# Fitting a nanobody to a PsbP domain protein

The target is a PsbP C-terminal domain-containing protein from Microcoleus sp. FACHB-831: MAIMGVIAIAGVTPAVQATDANRGKVIEKLARAANPNLSTYQNAAFKLSIQYPRTWRKQEQITGLLVMFLSPKESNADKFQENLNILVRPLARPATLAEATKLGTQQMKEMLSDFKLISSKTTTLGNSPANQIVFTGKQGKFNLKWMQTYTIKNKKIYVLTYTAEVGKYSTFLGTIQKTLNSFRLN

The starting binder is a 124-residue nanobody: QVQLQESGGGLVQAGGSLKLSCTASGLTISRYTLGWFRQIARKKREFVASIENKLIAPNYLDSVKGRFIISRDDAKNTLYLQMNSLKPEDTAVYYCAALDRLPLEITPESEGYWGQGTQVTVSS

The two are predicted to dock like this:
Amino acid sequence: MAIMGVIAIAGVTPAVQATDANRGKVIEKLARAANPNLSTYQNAAFKLSIQYPRTWRKQEQITGLLVMFLSPKESNADKFQENLNILVRPLARPATLAEATKLGTQQMKEMLSDFKLISSKTTTLGNSPANQIVFTGKQGKFNLKWMQTYTIKNKKIYVLTYTAEVGKYSTFLGTIQKTLNSFRLN
Amino acid sequence: QVQLQESGGGLVQAGGSLKLSCTASGLTISRYTLGWFRQIARKKREFVASIENKLIAPNYLDSVKGRFIISRDDAKNTLYLQMNSLKPEDTAVYYCAALDRLPLEITPESEGYWGQGTQVTVSS
Repeated sequence: MAIMGVIAIAGVTPAVQATDANRGKVIEKLARAANPNLSTYQNAAFKLSIQYPRTWRKQEQITGLLVMFLSPKESNADKFQENLNILVRPLARPATLAEATKLGTQQMKEMLSDFKLISSKTTTLGNSPANQIVFTGKQGKFNLKWMQTYTIKNKKIYVLTYTAEVGKYSTFLGTIQKTLNSFRLN
Repeated sequence: QVQLQESGGGLVQAGGSLKLSCTASGLTISRYTLGWFRQIARKKREFVASIENKLIAPNYLDSVKGRFIISRDDAKNTLYLQMNSLKPEDTAVYYCAALDRLPLEITPESEGYWGQGTQVTVSS
């Protein structure tokens, strides 16, 4: 079924799935009418929004994640769906993006078989300074590649993670970059 | 062989304090998100607190916020729960857990290690 990669800056606690919510339904309908190729996700509590492809499935009831967007399933034999997720965590104390990058990279080294850092650079996310790391590793039977883009604002860290099988990473990268560029944090 | 061993439970009067410890062997806790869960008699095990790493603020069940403090000492391979202002409704078996930081849902299998539990009883 769906495979979720939640990356090292924050983990995921186990949970019993217990809720449904209609918060985004009205906004999603309006986005569909105005731009038929894109859907809009908004979260009022965290004052953020992002646009994602209409063909991708939104999933909000995943413990530890704010939301996950899943690529279309190509066949019933497709056991890994490429995805983008958003995770938001309050910081324990003030931290820099450099400190978060150092901690996150070290944690990924400890957790992933065959971990390899591909790139680490500064960028922007929304209108805020951000860091972006790209790395590979093995998780279960899958050889995966991640692009993790994160920013610190309002004593929180916002982490957007693109996860793909290595051979499919390039397939959605252009789409993911457009989605990342649409991210707004107020 | 992986073991998580809780200690520090017992009987305490309402308003009192206890400090739980959980020491791991056969496992390096620095690789895991750590948590405390509790099971009140005949109910499902419920989340109490978790601590991911030094960067991220600990997370707490609303009813224990401000009263309970989770902490970890990776050098001692030990997780703690300081429980203050205890109430009778805090009476439960408390379990520590080392939870996989990268939960991969390939199957409906639970990822993590659990302790055997320690009883906390709060009398009025």

Numbering is sequential along each chain and follows no antibody scheme. All structures and binding effects described here are model predictions, not experimental observations.

The nanobody meets the site with its three binding loops. In CDR2, E52 forms a salt bridge with target R89, N53 hydrogen-bonds to target Q107, and L55 nestles among target L91, A100 and L103. The backbones of L55 and A57 pair with those of target A92 and P90. CDR1 rests on target E110, in a helix, while CDR3 reaches target Q107, M111 and I3.

Each variant is made from, and compared with, the best design so far, called the incumbent. Edits always refer to the binder.

## The loops around target R89 and the helix

With I56D/L102I, predicted affinity decreases sharply, and the model finds no reliable binding pose. In the incumbent, I56 of CDR2 lies against target I9 and R89, and L102 of CDR3 against target M111. Aspartate puts a charge where a hydrocarbon packed, and isoleucine moves a branch closer to the backbone. Either could disturb the fit.

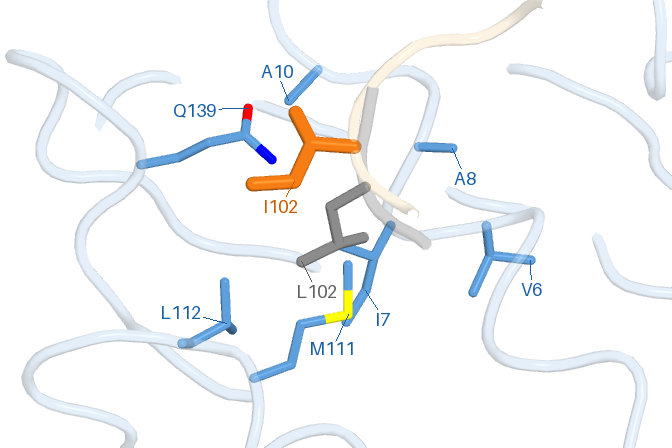
L102I is shown near target M111, L112 and Q139, with the old side chain gray, the new one orange and target residues blue. Here and below, any dashes link polar atoms that lie close in one sampled model; only those that persist from model to model count as bonds in the text.

S30G/R31D/E52Q is much less likely to bind, by the model, and cannot be placed with confidence. Glutamine lacks the charge with which E52 pairs with target R89. In CDR1, S30 only grazes target E110, but R31 rests on it, so aspartate there could be repelled. Both electrostatic explanations are plausible, and this variant cannot separate them.

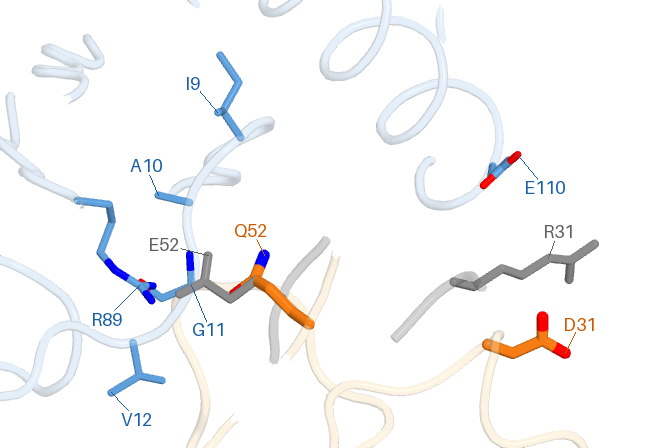
E52Q and R31D appear with target G11, R89 and E110.

S50G/I56V is predicted to be tolerated, without gain, so the incumbent stays. CDR2 position 50 has no stable target contact before or after. The smaller valine keeps target R89 but loses target I9, and the shifted pose draws N53 off target L103 and R101 off target M111. A shorter hydrophobic residue appears adequate at position 56.

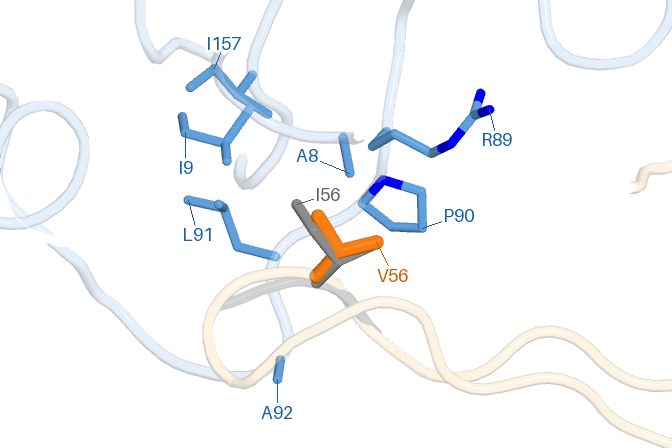
I56V is drawn beside target I9, R89 and I157.

T33E/R101T is predicted to destabilize the complex. Neither threonine nor glutamate at CDR1 position 33 holds a target contact. In CDR3, the long R101 side chain lies along target Q107 and M111, whereas threonine engages neither. Lost reach is a likely cause, although the added charge at position 33 may contribute.

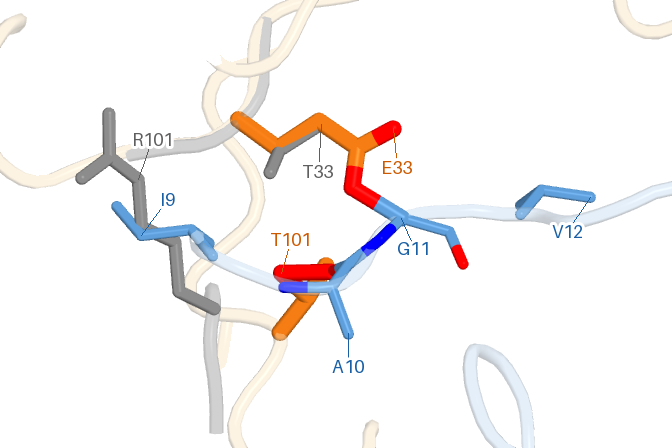
R101T and T33E are shown with target I9 through V12, the old binder superimposed on the new pose.

S50K/L99T/L102A leaves predicted affinity about the same and is not retained. K50 brings a positive charge near target R89, A102 gives up the contact with target M111, and CDR3 position 99 remains unengaged. As the pose shifts, K54 takes over from N53 against target L103, and R101 leaves target M111. These mostly unfavorable changes do not explain the neutral result.

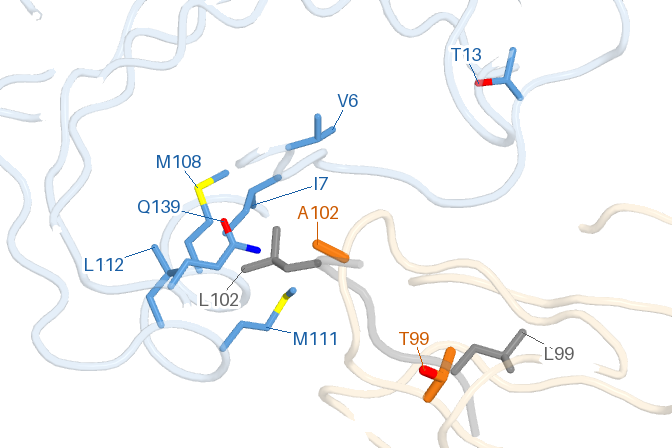
L102A and L99T appear with target M108, M111 and L112.

## The rim of CDR2 and the length of CDR3

With K54E/P103R, predicted affinity increases, and this variant becomes the incumbent. K54 in CDR2 only brushes target A92, but glutamate forms a salt bridge with target R93. In CDR3, position 103 trades a glancing contact with target M4 for one with target M1. Charge complementarity is an attractive explanation, yet removing proline also frees the backbone and the pose moves, so neither edit can take sole credit.

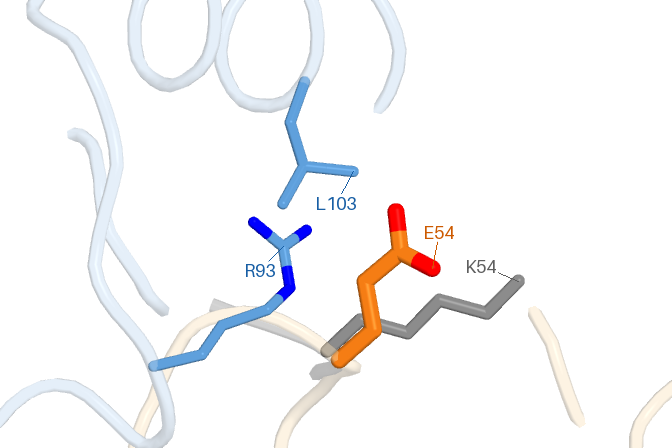
K54E is drawn with target R93 and L103.

L102V is predicted to be tolerated, and the incumbent keeps its leucine. That residue spans target M111 and L112, while the shorter valine reaches only the methionine. The shifted pose also loses the bridge from E54 to target R93, suggesting that neither lost contact is essential.

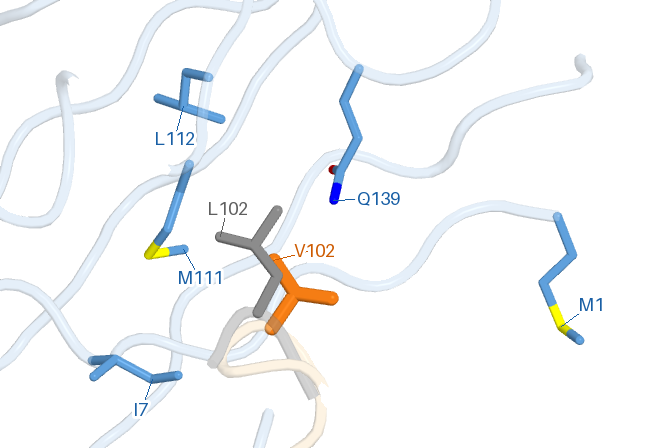
L102V is shown beside target M111, L112 and Q139.

Under R31D/L104S/E105Y, the modelled interface deteriorates severely. R31 hydrogen-bonds to the backbone of target E110, whereas D31 sets a negative charge near that acidic residue. In CDR3, serine gives up the hydrophobic packing of L104 on target V6 and L65, and position 105 leaves target T63 to skim target M1. R101 also loses its hydrogen bond to target Q107. Repulsion and lost packing probably compound each other.

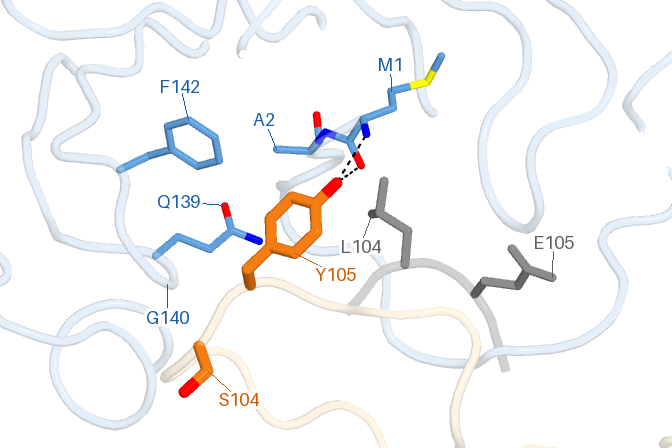
L104S and E105Y appear with target M1, Q139 and F142, the old binder overlaid on the new pose.

## Packing at the target's strands and loops

I56F makes little difference to predicted affinity and is not carried forward. The aromatic ring preserves the contact with target R89 and adds target V6 and I157, while R31 settles against target E110. However, N53 and R101 lose their hydrogen bonds to target Q107, and E54 parts from target R93. Extra packing seems to be offset by lost polar contacts.

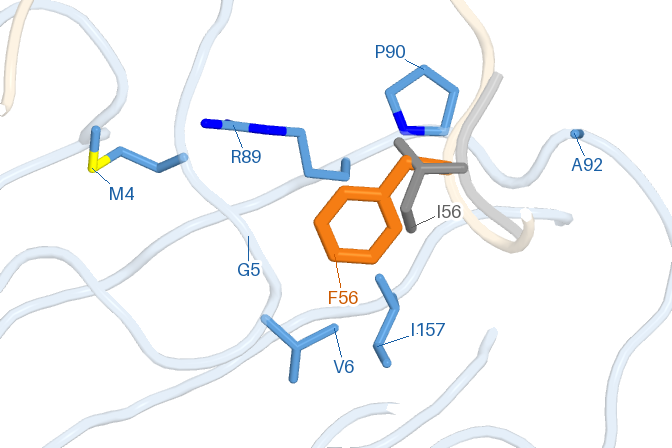
I56F is drawn among target V6, R89 and I157.

L55Y is predicted to be damaging. Tyrosine keeps the backbone bond to target A92 and still touches target L103, but it exchanges target L91 and A100 for target R93 and A95. Hydrogen bonds from R31 to target E110 and from N53 to target Q107 disappear as well. The hydrophobic patch that accommodates leucine apparently suits a larger, polar-tipped ring less well.

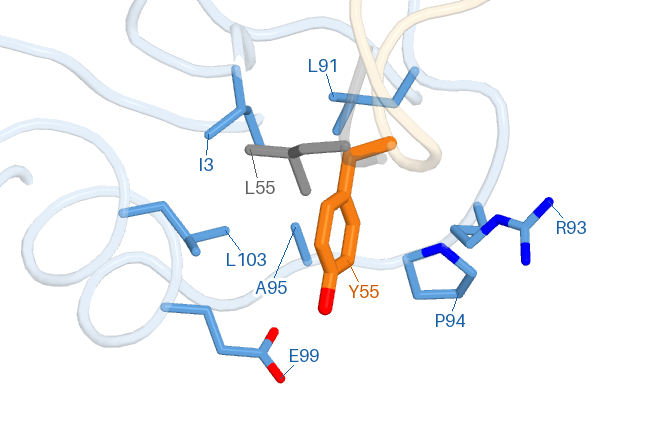
L55Y is shown with target L91, R93, A95 and L103.

E105Q leaves the modelled interface essentially unchanged, and the incumbent stands. Glutamate and glutamine are similar in shape, and both lie against target T63. This CDR3 contact therefore seems not to need a negative charge.

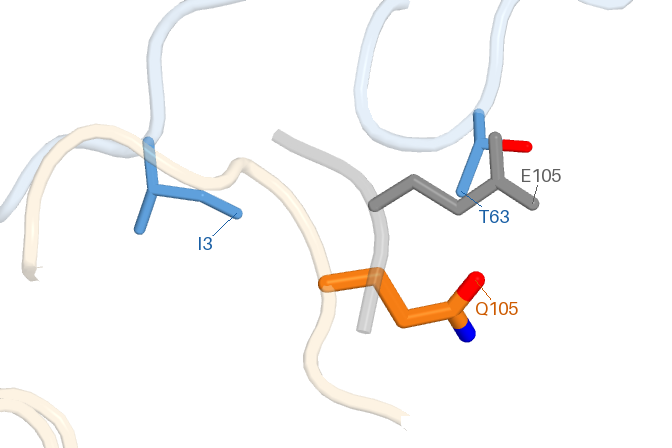
E105Q appears beside target I3 and T63.

E52G/I56F is predicted to destabilize the complex greatly. Glycine removes the salt bridge to target R89, although F56 still lies on that arginine and on target I157. R101 loses its bond to target Q107. Because I56F alone is neutral on the same incumbent, the comparison points to E52G, at least in this pairing. The missing carboxylate is the likely reason, perhaps together with a more flexible CDR2 backbone.

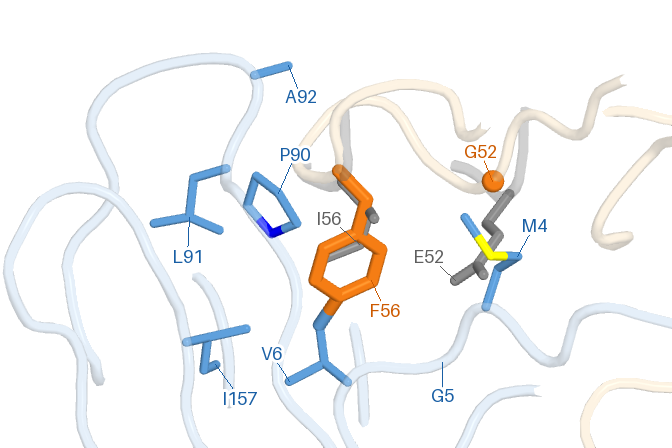
I56F and E52G are drawn with target V6, P90 and I157.

L55Y/I56M/L102I is far less likely to bind, by the model, which yields no dependable pose to inspect. The edits alter three hydrophobic contacts at once: L55 on the patch around target L91, I56 on target R89, and L102 on target M111 and L112. L55Y alone is less harmful, so the other edits probably add to the damage. L102I also occurs in the earlier I56D variant, but neither case isolates it.

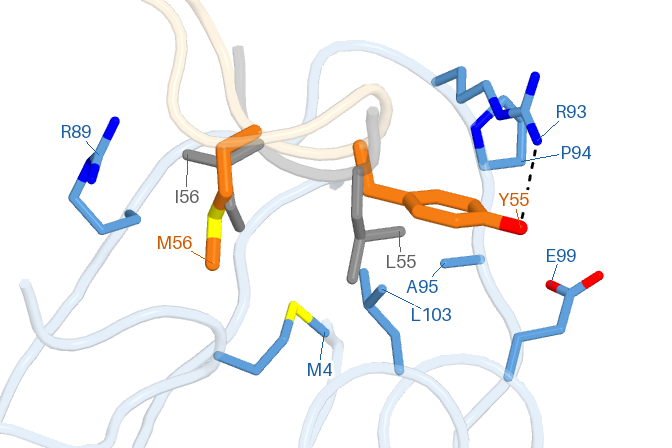
L55Y and I56M are shown near target R89, R93 and L103.

## The helix face and neighboring backbone contacts

With T28K/S30R/R31L, the modelled interface improves, and all three CDR1 edits enter the incumbent. Where serine scarcely reached target E110, R30 forms a salt bridge with it. L31 packs against the same glutamate, replacing the hydrogen bond from R31 to its backbone, and K28, like T28, has no lasting contact. The pose shifts and E54 separates from target R93. Pairing the charge of target E110 while covering its nonpolar portion plausibly explains the gain, though the edits are not tested separately.

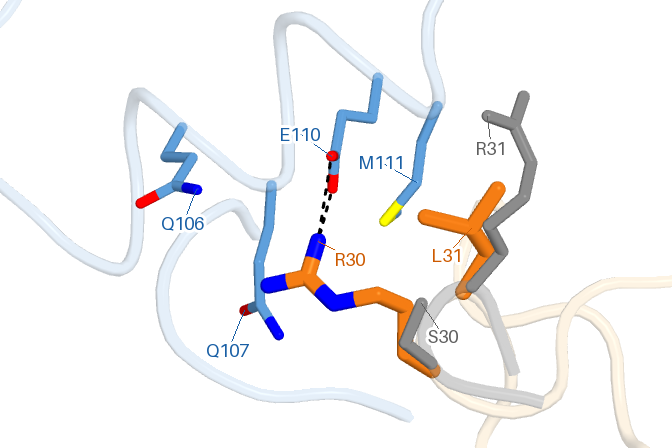
R31L and S30R appear with target Q107, E110 and M111.

For L55A/I56L, predicted affinity decreases. Alanine retains the backbone bond to target A92 but leaves target L91, A100 and L103, touching target I3 instead. L56 still rests on target R89. New hydrogen bonds, from E54 to target R93 and from A57 and N59 to target R89, do not make up the difference. Taken with L55Y, this suggests that position 55 needs a hydrophobic side chain of about leucine's size.

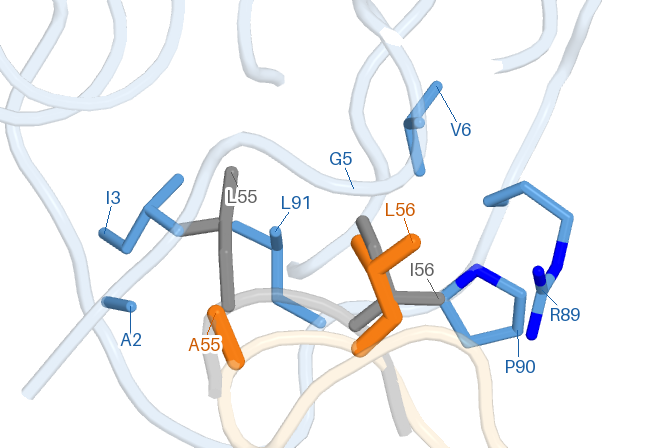
L55A and I56L are drawn with target I3, R89 and L91.

E105T is predicted to stabilize the complex and is carried forward. In the incumbent's pose, E105 only grazes target A2 and M4. With threonine, the pose adjusts and this CDR3 residue forms a backbone-to-backbone hydrogen bond with target T63. Since E105Q is neutral on an earlier incumbent, charge removal alone is an unlikely explanation. The short, branched side chain may instead help the two backbones approach each other.

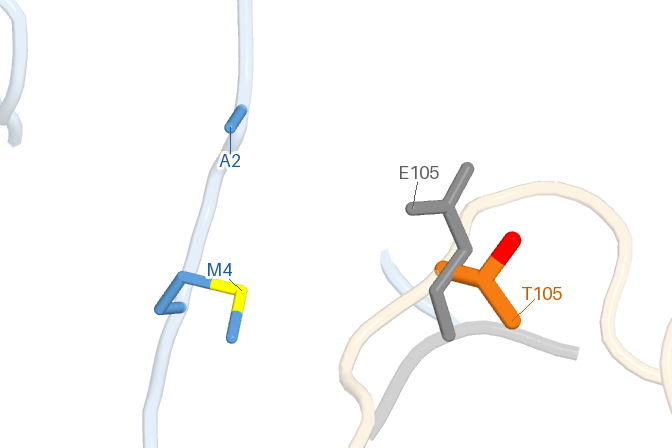
E105T is shown beside target A2 and M4.

R30Y/N53H is predicted to be damaging. Tyrosine touches and hydrogen-bonds to target E110 but cannot supply arginine's salt bridge. Histidine stays on target L103 while losing asparagine's packing and hydrogen bond at target Q107. Elsewhere, T105 loses its bond to target T63, and E54 regains target R93 but approaches the like-charged target E99. Either edit could be responsible, and their effects extend into CDR3.

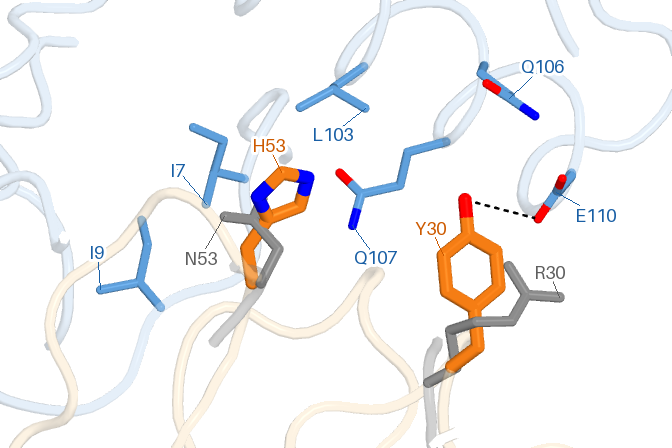
N53H and R30Y appear with target L103, Q107 and E110.

## The interface as a whole

The best design carries T28K/S30R/R31L/K54E/P103R/E105T. By the model, it is far more likely to bind than the starting nanobody, and its interface is predicted with confidence.

Its sequence is: QVQLQESGGGLVQAGGSLKLSCTASGLKIRLYTLGWFRQIARKKREFVASIENELIAPNYLDSVKGRFIISRDDAKNTLYLQMNSLKPEDTAVYYCAALDRLRLTITPESEGYWGQGTQVTVSS

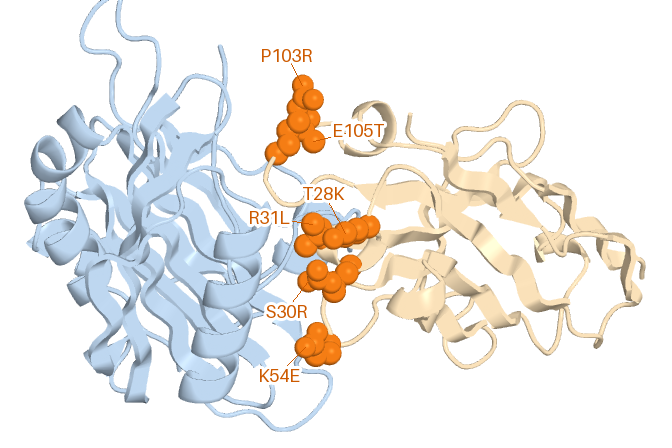
The whole final complex shows the target in pale blue and the binder in pale orange, with side chains that differ from the start as orange spheres.

The predictions favor a CDR2 with an acidic residue at 52 facing target R89, an amide at 53 bonding to target Q107, and leucine at 55 against target L91, A100 and L103. Backbone bonds from binder positions 55 and 57 hold this loop alongside the target. Binder position 56 is more permissive, accepting valine or phenylalanine. Glutamate at 54 arrives with a gain, alongside arginine at 103, but its bridge to target R93 appears dispensable.

In CDR1, they favor arginine at 30 and leucine at 31 around target E110. In CDR3, they favor a long hydrogen-bond donor at 101 for target Q107 and M111, a hydrophobic residue at 104 against target I7, I62 and L65, and threonine at 105, whose backbone pairs with target T63. Binder L102 covers target M111 and L112 but can be shortened.

The changes to avoid, as judged by predicted binding, are removing the charge at binder position 52, making 55 much larger or smaller, and placing aspartate at 31 beside target E110. Aspartate at 56, isoleucine at 102, short polar residues at 101 or 104, and the R30Y/N53H pair also deserve caution, although the evidence against them comes only from combined edits.